# Side-chain replacements in a minibinder against a DUF5615 protein

The starting design is a 77-residue minibinder that lays a strand and a helix against its target, a bacterial DUF5615 domain-containing protein.

Target: MRFKLDENIDPRAKAILEREGYEAITVQEQGLGGAPDAKIARVIRQEGYCFITLDLDFADVLAFPPHLCSGIIVLRHPKPTIRGLLRLVEQLARILRVEDPSGKLWVVEPGRLRIRGPIEPSDEE

Starting design: QFVYKYLLNGNAFTIRELERLYRDLRRGERSENGVTLREVREALEDFRRYRRYKAREDRRFDERLERRRRRRRRRRQ

A model of the two together, with the target as the first chain:
């Protein structure tokens, strides 16, 4: 599983994922720092990344369908400190051993995992 | 709709799995995952507090996304 980390995620989060055997690259390492969300989404889709972000905008499954990539993971911590975020990434690394984010939206919080599939179009006829 | 899972001792459990485990542990059975009765009870109690807020939390989440969609539609017009 290959992960792309949003630009606001502390670089130590990359090291945690790599220590657990996952491939991880940051948006900055690919020269995509400051890129519009649509360009980041295109790269994620084309390269088959699972995207890890703090930005709820990527939880819009109509705008960013998780089934078109290897999934989208939104990290939510009630106390957004560097230490709290890194503990949440350690939790995520453990979850990934028993759960597959492919095609799904994950919202990861301390001690909880919320899983949402794509929003079905409501074609109320 | 979100599916909720609780993370106990390196594993992820659905609410139904926790309810089953709670019953088994109350009968004195052992869990395969080393999860204690207290941990399971606390997770179930946390979910019960969330039950009536679940639709509210999902709604606030969707309202945030709807505001973003409206901004995109205005740009296309």
């Amino acid at each position: 599983m290959r992960f792309k980390l949003d630009e606001n995620i502390d670089p130590r989060a990359k090291a945690i994922l790599e220590r657990e055997g996952y491939e991880a690259i940051t948006v900055q390492e690919q020269g995509l720092g400051g890129a519009p969300d649509a360009k980041i989404a295109r790269v994620i889709r084309q390269e088959g990344y699972c995207f890890i972000t703090l930005d709820l905008d990527f939880a819009d499954v109509l705008a960013f369908p998780p089934h078109l990539c290897s999934g989208i993971i939104v990290l939510r911590h009630p106390k957004p400190t560097i230490r709290g975020l890194l503990r949440l990434v350690e939790q995520l690394a453990r979850i990934l051993r028993v759960e597959d984010p492919s095609g799904k939206l994950w919202v990861v919080e301390p001690g909880r995992l919320r899983i949402r599939g794509p929003i079905e179009p409501s074609d109320e006829e | 709709q979100f599916v909720y899972k609780y993370l106990l001792n390196g594993n992820a459990f659905t609410i139904r799995e926790l309810e089953r485990l709670y019953r088994d542990l109350r009968r004195g059975e052992r869990s395969e995952n080393g999860v204690t009765l207290r941990e399971v009870r606390e997770a179930l109690e946390d979910f019960r507090r969330y039950r009536r807020y679940k639709a509210r939390e999902d709604r606030r989440f969707d309202e945030r996304l709807e505001r973003r969609r409206r901004r995109r539609r205005r740009r296309r017009q």

The binder's first strand pairs with the target through backbone hydrogen bonds, from Val3, Lys5 and Leu7 to target Ile115, Leu113 and Gly111. Its second helix adds salt bridges to target Arg112, Arg116, Asp57 and Asp60. All structures and outcomes here are computed, not measured. Each step alters the current lead, the best design so far.

## Step 1: Val3Leu/Ala12Asn

Q: What comes of enlarging two strand residues?

A: Val3Leu/Ala12Asn is predicted to bind worse. Originally, Val3 bonds to target Ile115 through its backbone, and Ala12, on the second strand, rests against target Glu99. The variant cannot be placed reliably, so its contacts are unknown.

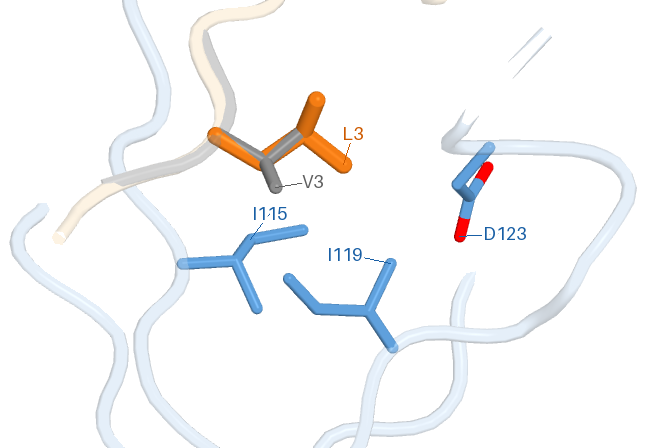
Val3Leu near target Ile115 and Ile119, with the old side chain gray, the new one orange and target residues blue. Each close-up shows one of several predicted models, with close polar atoms joined by dashes; some don't hold up in repeat predictions, and the text doesn't count them.

## Step 2: Leu7Lys/Asp46Asn/Asp62Glu

Q: How does a more positive binder fare?

A: Computed binding goes down with Leu7Lys/Asp46Asn/Asp62Glu, and no dependable complex emerges. Possible costs include putting a charge where Leu7 meets target Ile95 and neutralizing the partner of target Arg112. The acid paired with target Arg116 also lengthens.

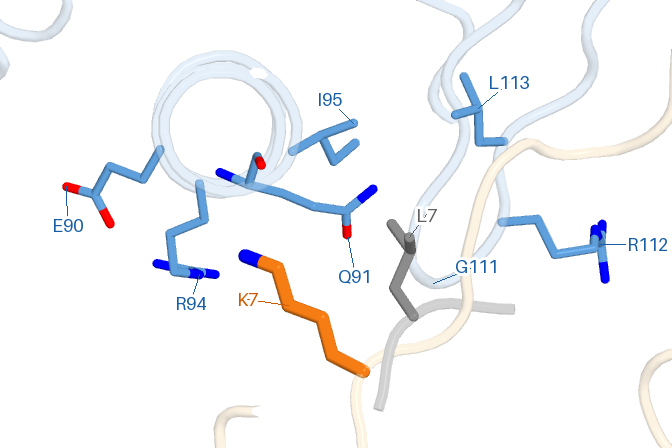
Leu7Lys laid onto the earlier pose, near target Gln91, Arg94 and Ile95.

## Step 3: Tyr6Asp/Leu7Ser/Ala12Asn

Q: Do small polar side chains suit the strands?

A: The calculation disfavors Tyr6Asp/Leu7Ser/Ala12Asn, leaving its placement uncertain. In the current lead, Tyr6 lies against target Arg112 and Leu7 against target Gln91 and Ile95. Shorter side chains probably cannot supply that packing.

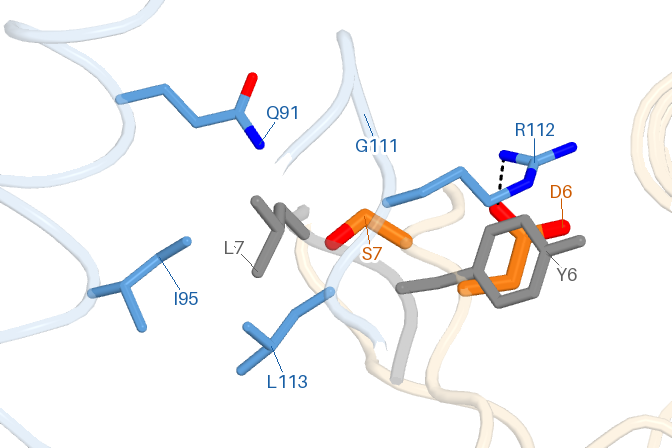
Leu7Ser and Tyr6Asp beside target Gln91, Ile95 and Arg112.

## Step 4: Leu7Phe/Asp62Glu

Q: What do an aromatic ring and a longer acid bring?

A: Leu7Phe/Asp62Glu scores about level with the current lead and is not kept. Phe7 preserves leucine's backbone bond and its contacts with target Gln91 and Ile95, while Glu62 loses the salt bridge to target Arg116. The replacements may offset each other, or both may matter little.

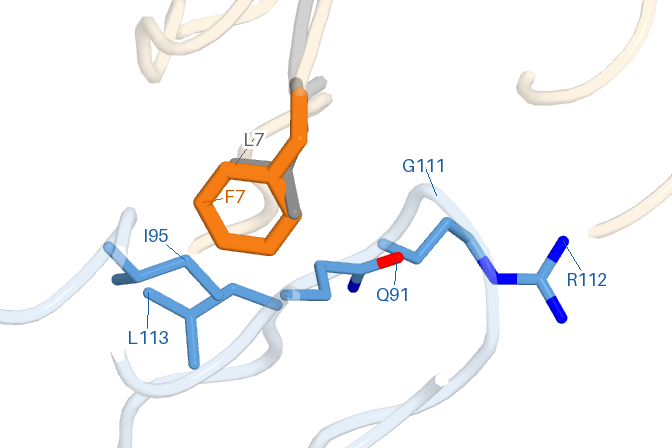
Leu7Phe with target Gln91, Ile95 and Gly111.

## Step 5: Lys5Val/Ala12Asn/Leu65Val

Q: What follows from two valines and an asparagine?

A: Lys5Val/Ala12Asn/Leu65Val scores below the current lead, without a trustworthy pose. Valine cannot reproduce Lys5's salt bridge to target Glu99, which Ala12 also touches. Shortening Leu65 might additionally loosen the helix at target Ala59 and Asp60.

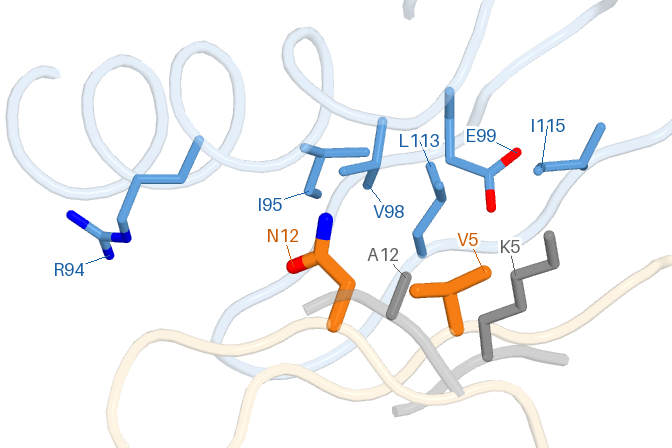
Lys5Val and Ala12Asn around target Glu99 and Ile115.

## Step 6: Phe2Gln/Leu7Trp

Q: Can aromatic bulk move from one end of the first strand to the other?

A: Phe2Gln/Leu7Trp is predicted to bind worse, and its position is unresolved. Glutamine may lose the packing of loop residue Phe2 against target Val107 and Arg114 through Arg116. Tryptophan may be too large for the site beside target Ile95.

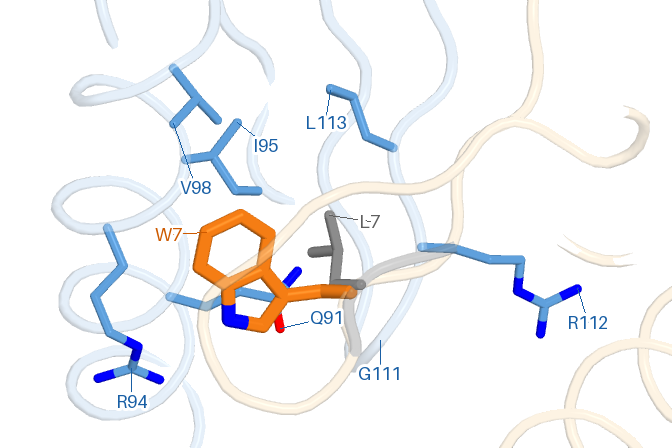
Leu7Trp near target Gln91, Arg94 and Ile95.

## Step 7: Phe2Gln/Gly10Ile/Arg72Tyr

Q: How do two loop replacements combine with one in the helix?

A: Phe2Gln/Gly10Ile/Arg72Tyr is disfavored by the calculation. It removes the Phe2 ring and the charge pairing Arg72 with target Asp60, and adds bulk where Gly10 grazes target Val98. With no reliable structure, the cause stays open.

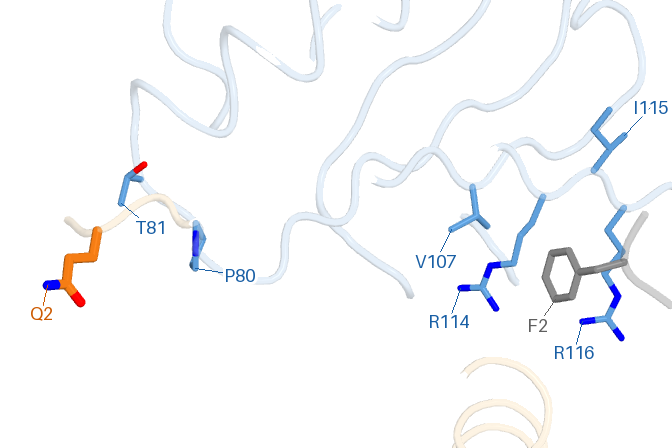
Phe2Gln laid onto the earlier pose, beside target Val107, Arg114 and Arg116.

## Step 8: Tyr6Asp/Asp46Gln

Q: Can the acid near target Arg112 move from the binder's helix to its strand?

A: With Tyr6Asp/Asp46Gln, computed binding goes down and no clear pose remains. Target Arg112 originally has both Tyr6 packing and an Asp46 salt bridge, and a short acid at position 6 apparently cannot substitute for the pair.

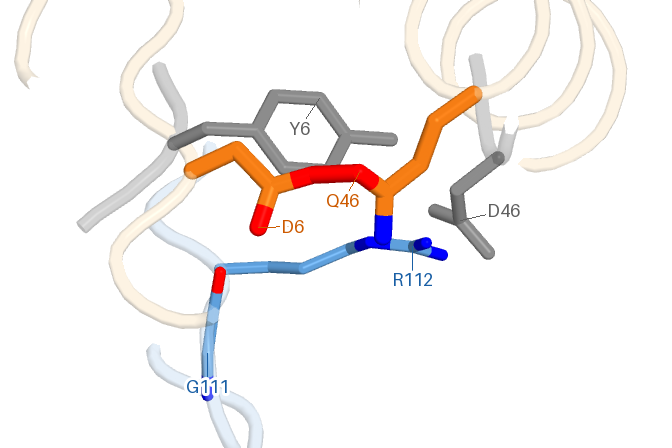
Asp46Gln and Tyr6Asp with target Gly111 and Arg112.

## Step 9: Val3Ile/Lys54Met

Q: What does added hydrophobic character do?

A: Val3Ile/Lys54Met is predicted to bind better and becomes the current lead. Ile3 keeps the backbone bond to target Ile115. Where Lys54 has no lasting contact, Met54 lies against target Arg114, which also gains a salt bridge from binder Asp58. A neutral, flexible chain plausibly suits this arginine better than another positive charge, though neither replacement is tested alone.

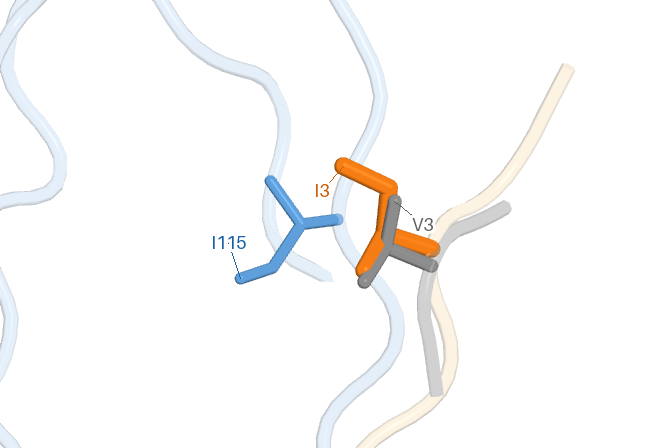
Val3Ile beside target Ile115.

## Step 10: Gln1Asn/Tyr50Leu

Q: What happens when the first residue and a helix residue shrink?

A: Gln1Asn/Tyr50Leu scores below the current lead. Position 1 only brushes the target either way. Leu50 gives up tyrosine's hydrogen bond to target Glu109 and most of its contact with target Arg112, a possible cost in this pose.

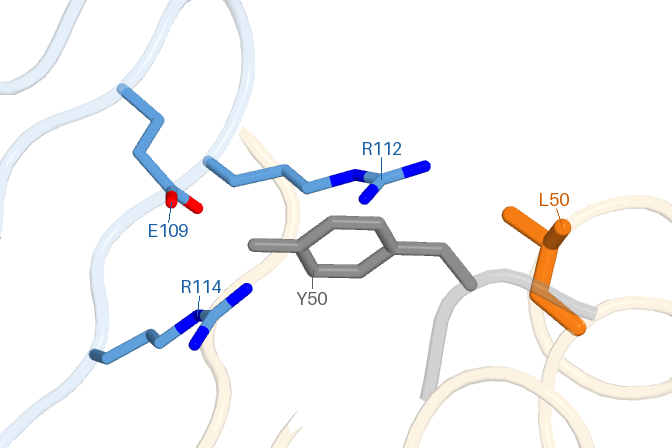
Tyr50Leu among target Glu109, Arg112 and Arg114.

## Step 11: Leu7Phe/Leu65Ile

Q: How does Phe7 fare alongside an isoleucine in the helix?

A: Computed binding goes up sharply, making Leu7Phe/Leu65Ile the current lead. Phe7 lies against target Arg94 and Ile95 and keeps its backbone bond. Ile65 retains contact with target Asp60 and adds Ile119.

The binder shifts, losing the Tyr50 bond to target Glu109, while target Arg76 gains a hydrogen bond from Tyr53 and a salt bridge from Glu57. Since Phe7 brings no net gain in step 4, the benefit may depend on the combination and its new seating.

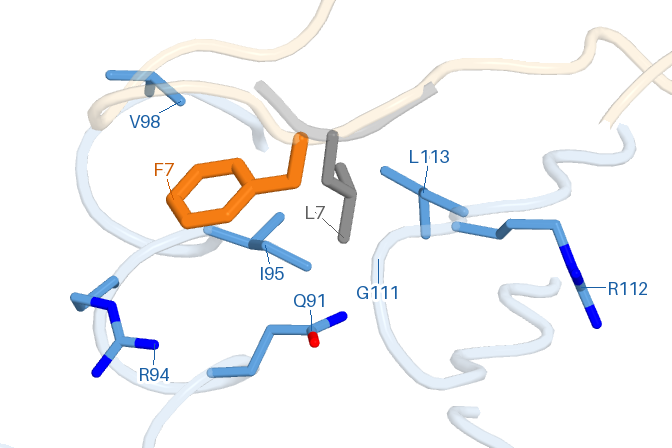
Leu7Phe near target Arg94, Ile95 and Gly111.

## Step 12: Tyr4Phe/Asp62Arg/Arg73Asn

Q: What is the effect of a set that includes a charge reversal?

A: Tyr4Phe/Asp62Arg/Arg73Asn is strongly disfavored. Phe4 still touches target Arg114, and position 73 stays out of contact. The likeliest cause is Arg62, which loses aspartate's salt bridge to target Arg116 and may be repelled. The binder also moves, breaking the Tyr53 bond to target Arg76.

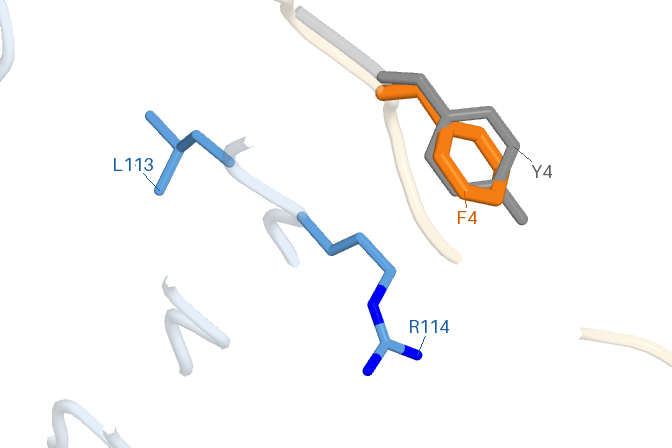
Tyr4Phe with target Leu113 and Arg114.

## Step 13: Phe7Tyr/Ala12Arg/Phe61Gln

Q: Do three packing positions accept more polar side chains?

A: Phe7Tyr/Ala12Arg/Phe61Gln scores far below the current lead and has no credible placement. It adds a hydroxyl near target Ile95 and a long cation near Glu99, and removes a ring touching target Leu56, Leu105 and Ile119. Burying polar groups may be costly here.

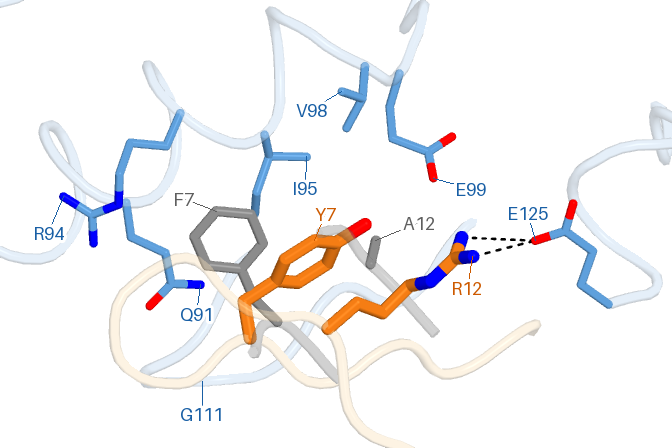
Phe7Tyr and Ala12Arg near target Arg94, Ile95 and Glu99.

## Step 14: Ala12Leu/Phe61Val/Arg69Leu

Q: What about branched aliphatic residues in both strand and helix?

A: The calculation favors Ala12Leu/Phe61Val/Arg69Leu, which becomes the current lead. Whereas Ala12 touches only target Glu99, Leu12 also reaches Ile95, Val98 and Leu113. Val61 keeps only target Leu56 from the ring's broad contacts, and Leu69, like arginine, meets target Phe64. Filling the hydrophobic patch at position 12 may outweigh the packing lost at 61.

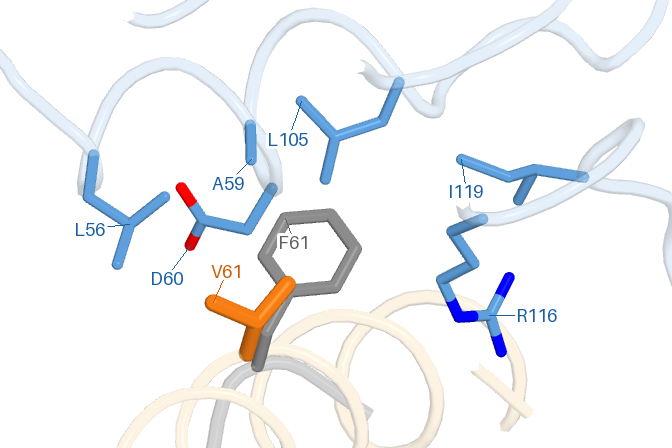
Phe61Val among target Leu56, Leu105 and Ile119.

## Step 15: Glu57Gly/Leu69Met

Q: How does the helix respond to glycine and methionine?

A: Glu57Gly/Leu69Met is predicted to bind far worse. Gly57 loses the salt bridges to target Arg76 and Arg114, and Met69 trades target Phe64 for Pro121. The pose changes and Tyr53 releases target Arg76. Losing the acid probably matters, and glycine may also destabilize the helix.

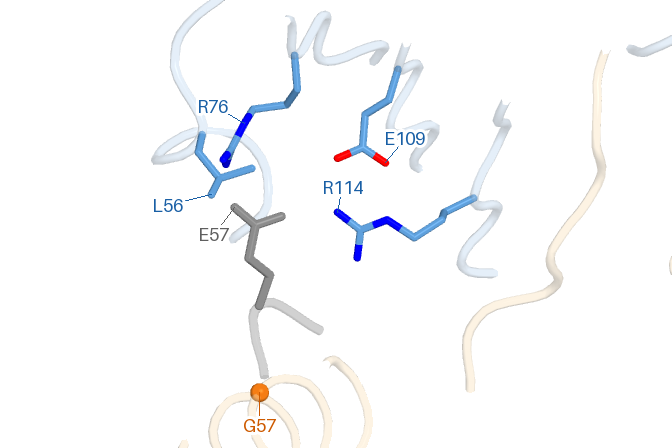
Glu57Gly beside target Leu56, Arg76 and Arg114.

## Step 16: Tyr6Asp/Leu12His/Arg72Ile

Q: What if the strands become more polar and the helix less so?

A: Computed binding drops steeply for Tyr6Asp/Leu12His/Arg72Ile, and its geometry is uncertain. Asp6 removes the ring against target Arg112, His12 brings polarity to leucine's hydrophobic patch, and Ile72 replaces an arginine resting on target Phe64. Any of these could contribute.

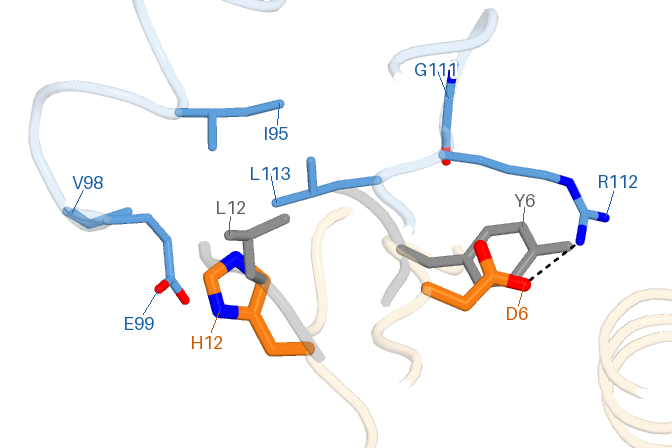
Leu12His and Tyr6Asp near target Ile95, Val98 and Arg112.

## Step 17: Tyr50Ala/Arg64Tyr

Q: What results from removing one helix tyrosine and adding another?

A: Tyr50Ala/Arg64Tyr scores below the current lead. Position 50 only skims target Arg112 before and after, while Tyr64 exchanges a salt bridge to target Asp60 for contact with target Leu62. That trade, along with the loss of Tyr53's bond to target Arg76, may explain the decline.

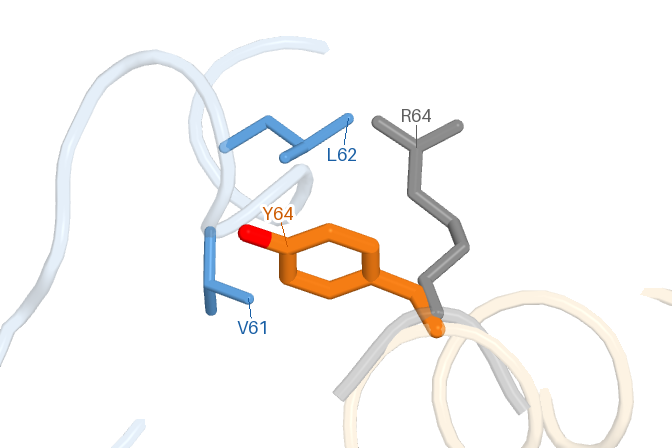
Arg64Tyr near target Val61 and Leu62, with the old binder laid onto the new pose.

## The final design

The best design comes from step 14 and carries Val3Ile/Leu7Phe/Ala12Leu/Lys54Met/Phe61Val/Leu65Ile/Arg69Leu. It is predicted to bind far better than the start, with a confidently modelled interface.

Final sequence: QFIYKYFLNGNLFTIRELERLYRDLRRGERSENGVTLREVREALEDFRRYRRYMAREDRRVDERIERRLRRRRRRRQ

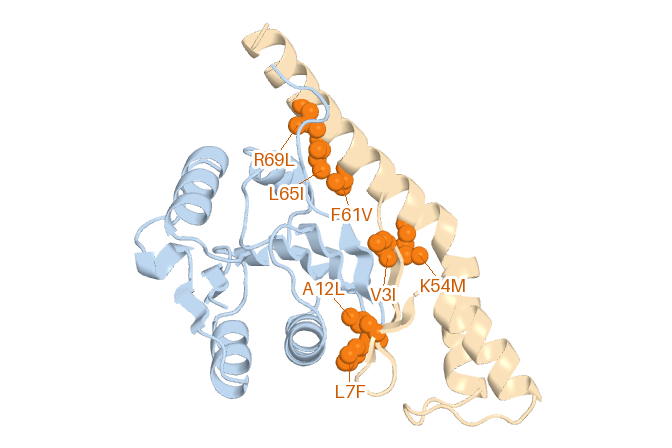
The final complex, with the target pale blue, the binder pale orange and side chains that differ from the start as orange spheres.

## What this target wants

The predictions favor a strand paired to the target through binder positions 3, 5 and 7, with aromatic Phe2, Tyr4 and Tyr6 against the target's arginines and Lys5 beside target Glu99. Hydrophobic Phe7 and Leu12 cover the patch around target Ile95.

Along the helix, the favored designs present acids at 46, 57, 58 and 62 to target Arg112, Arg76, Arg114 and Arg116, with Tyr53 also bonding to Arg76. Nonpolar residues at 54, 61, 65 and 69 supply packing, and Arg64 and Arg68 pair with target Asp60.

The calculation disfavors variants that remove the Phe2 or Tyr6 rings, put polar residues at 7 or 12 or tryptophan at 7, or take the negative charge from 46, 57 or 62. Because the replacements come in groups, each of these single-position preferences remains an inference.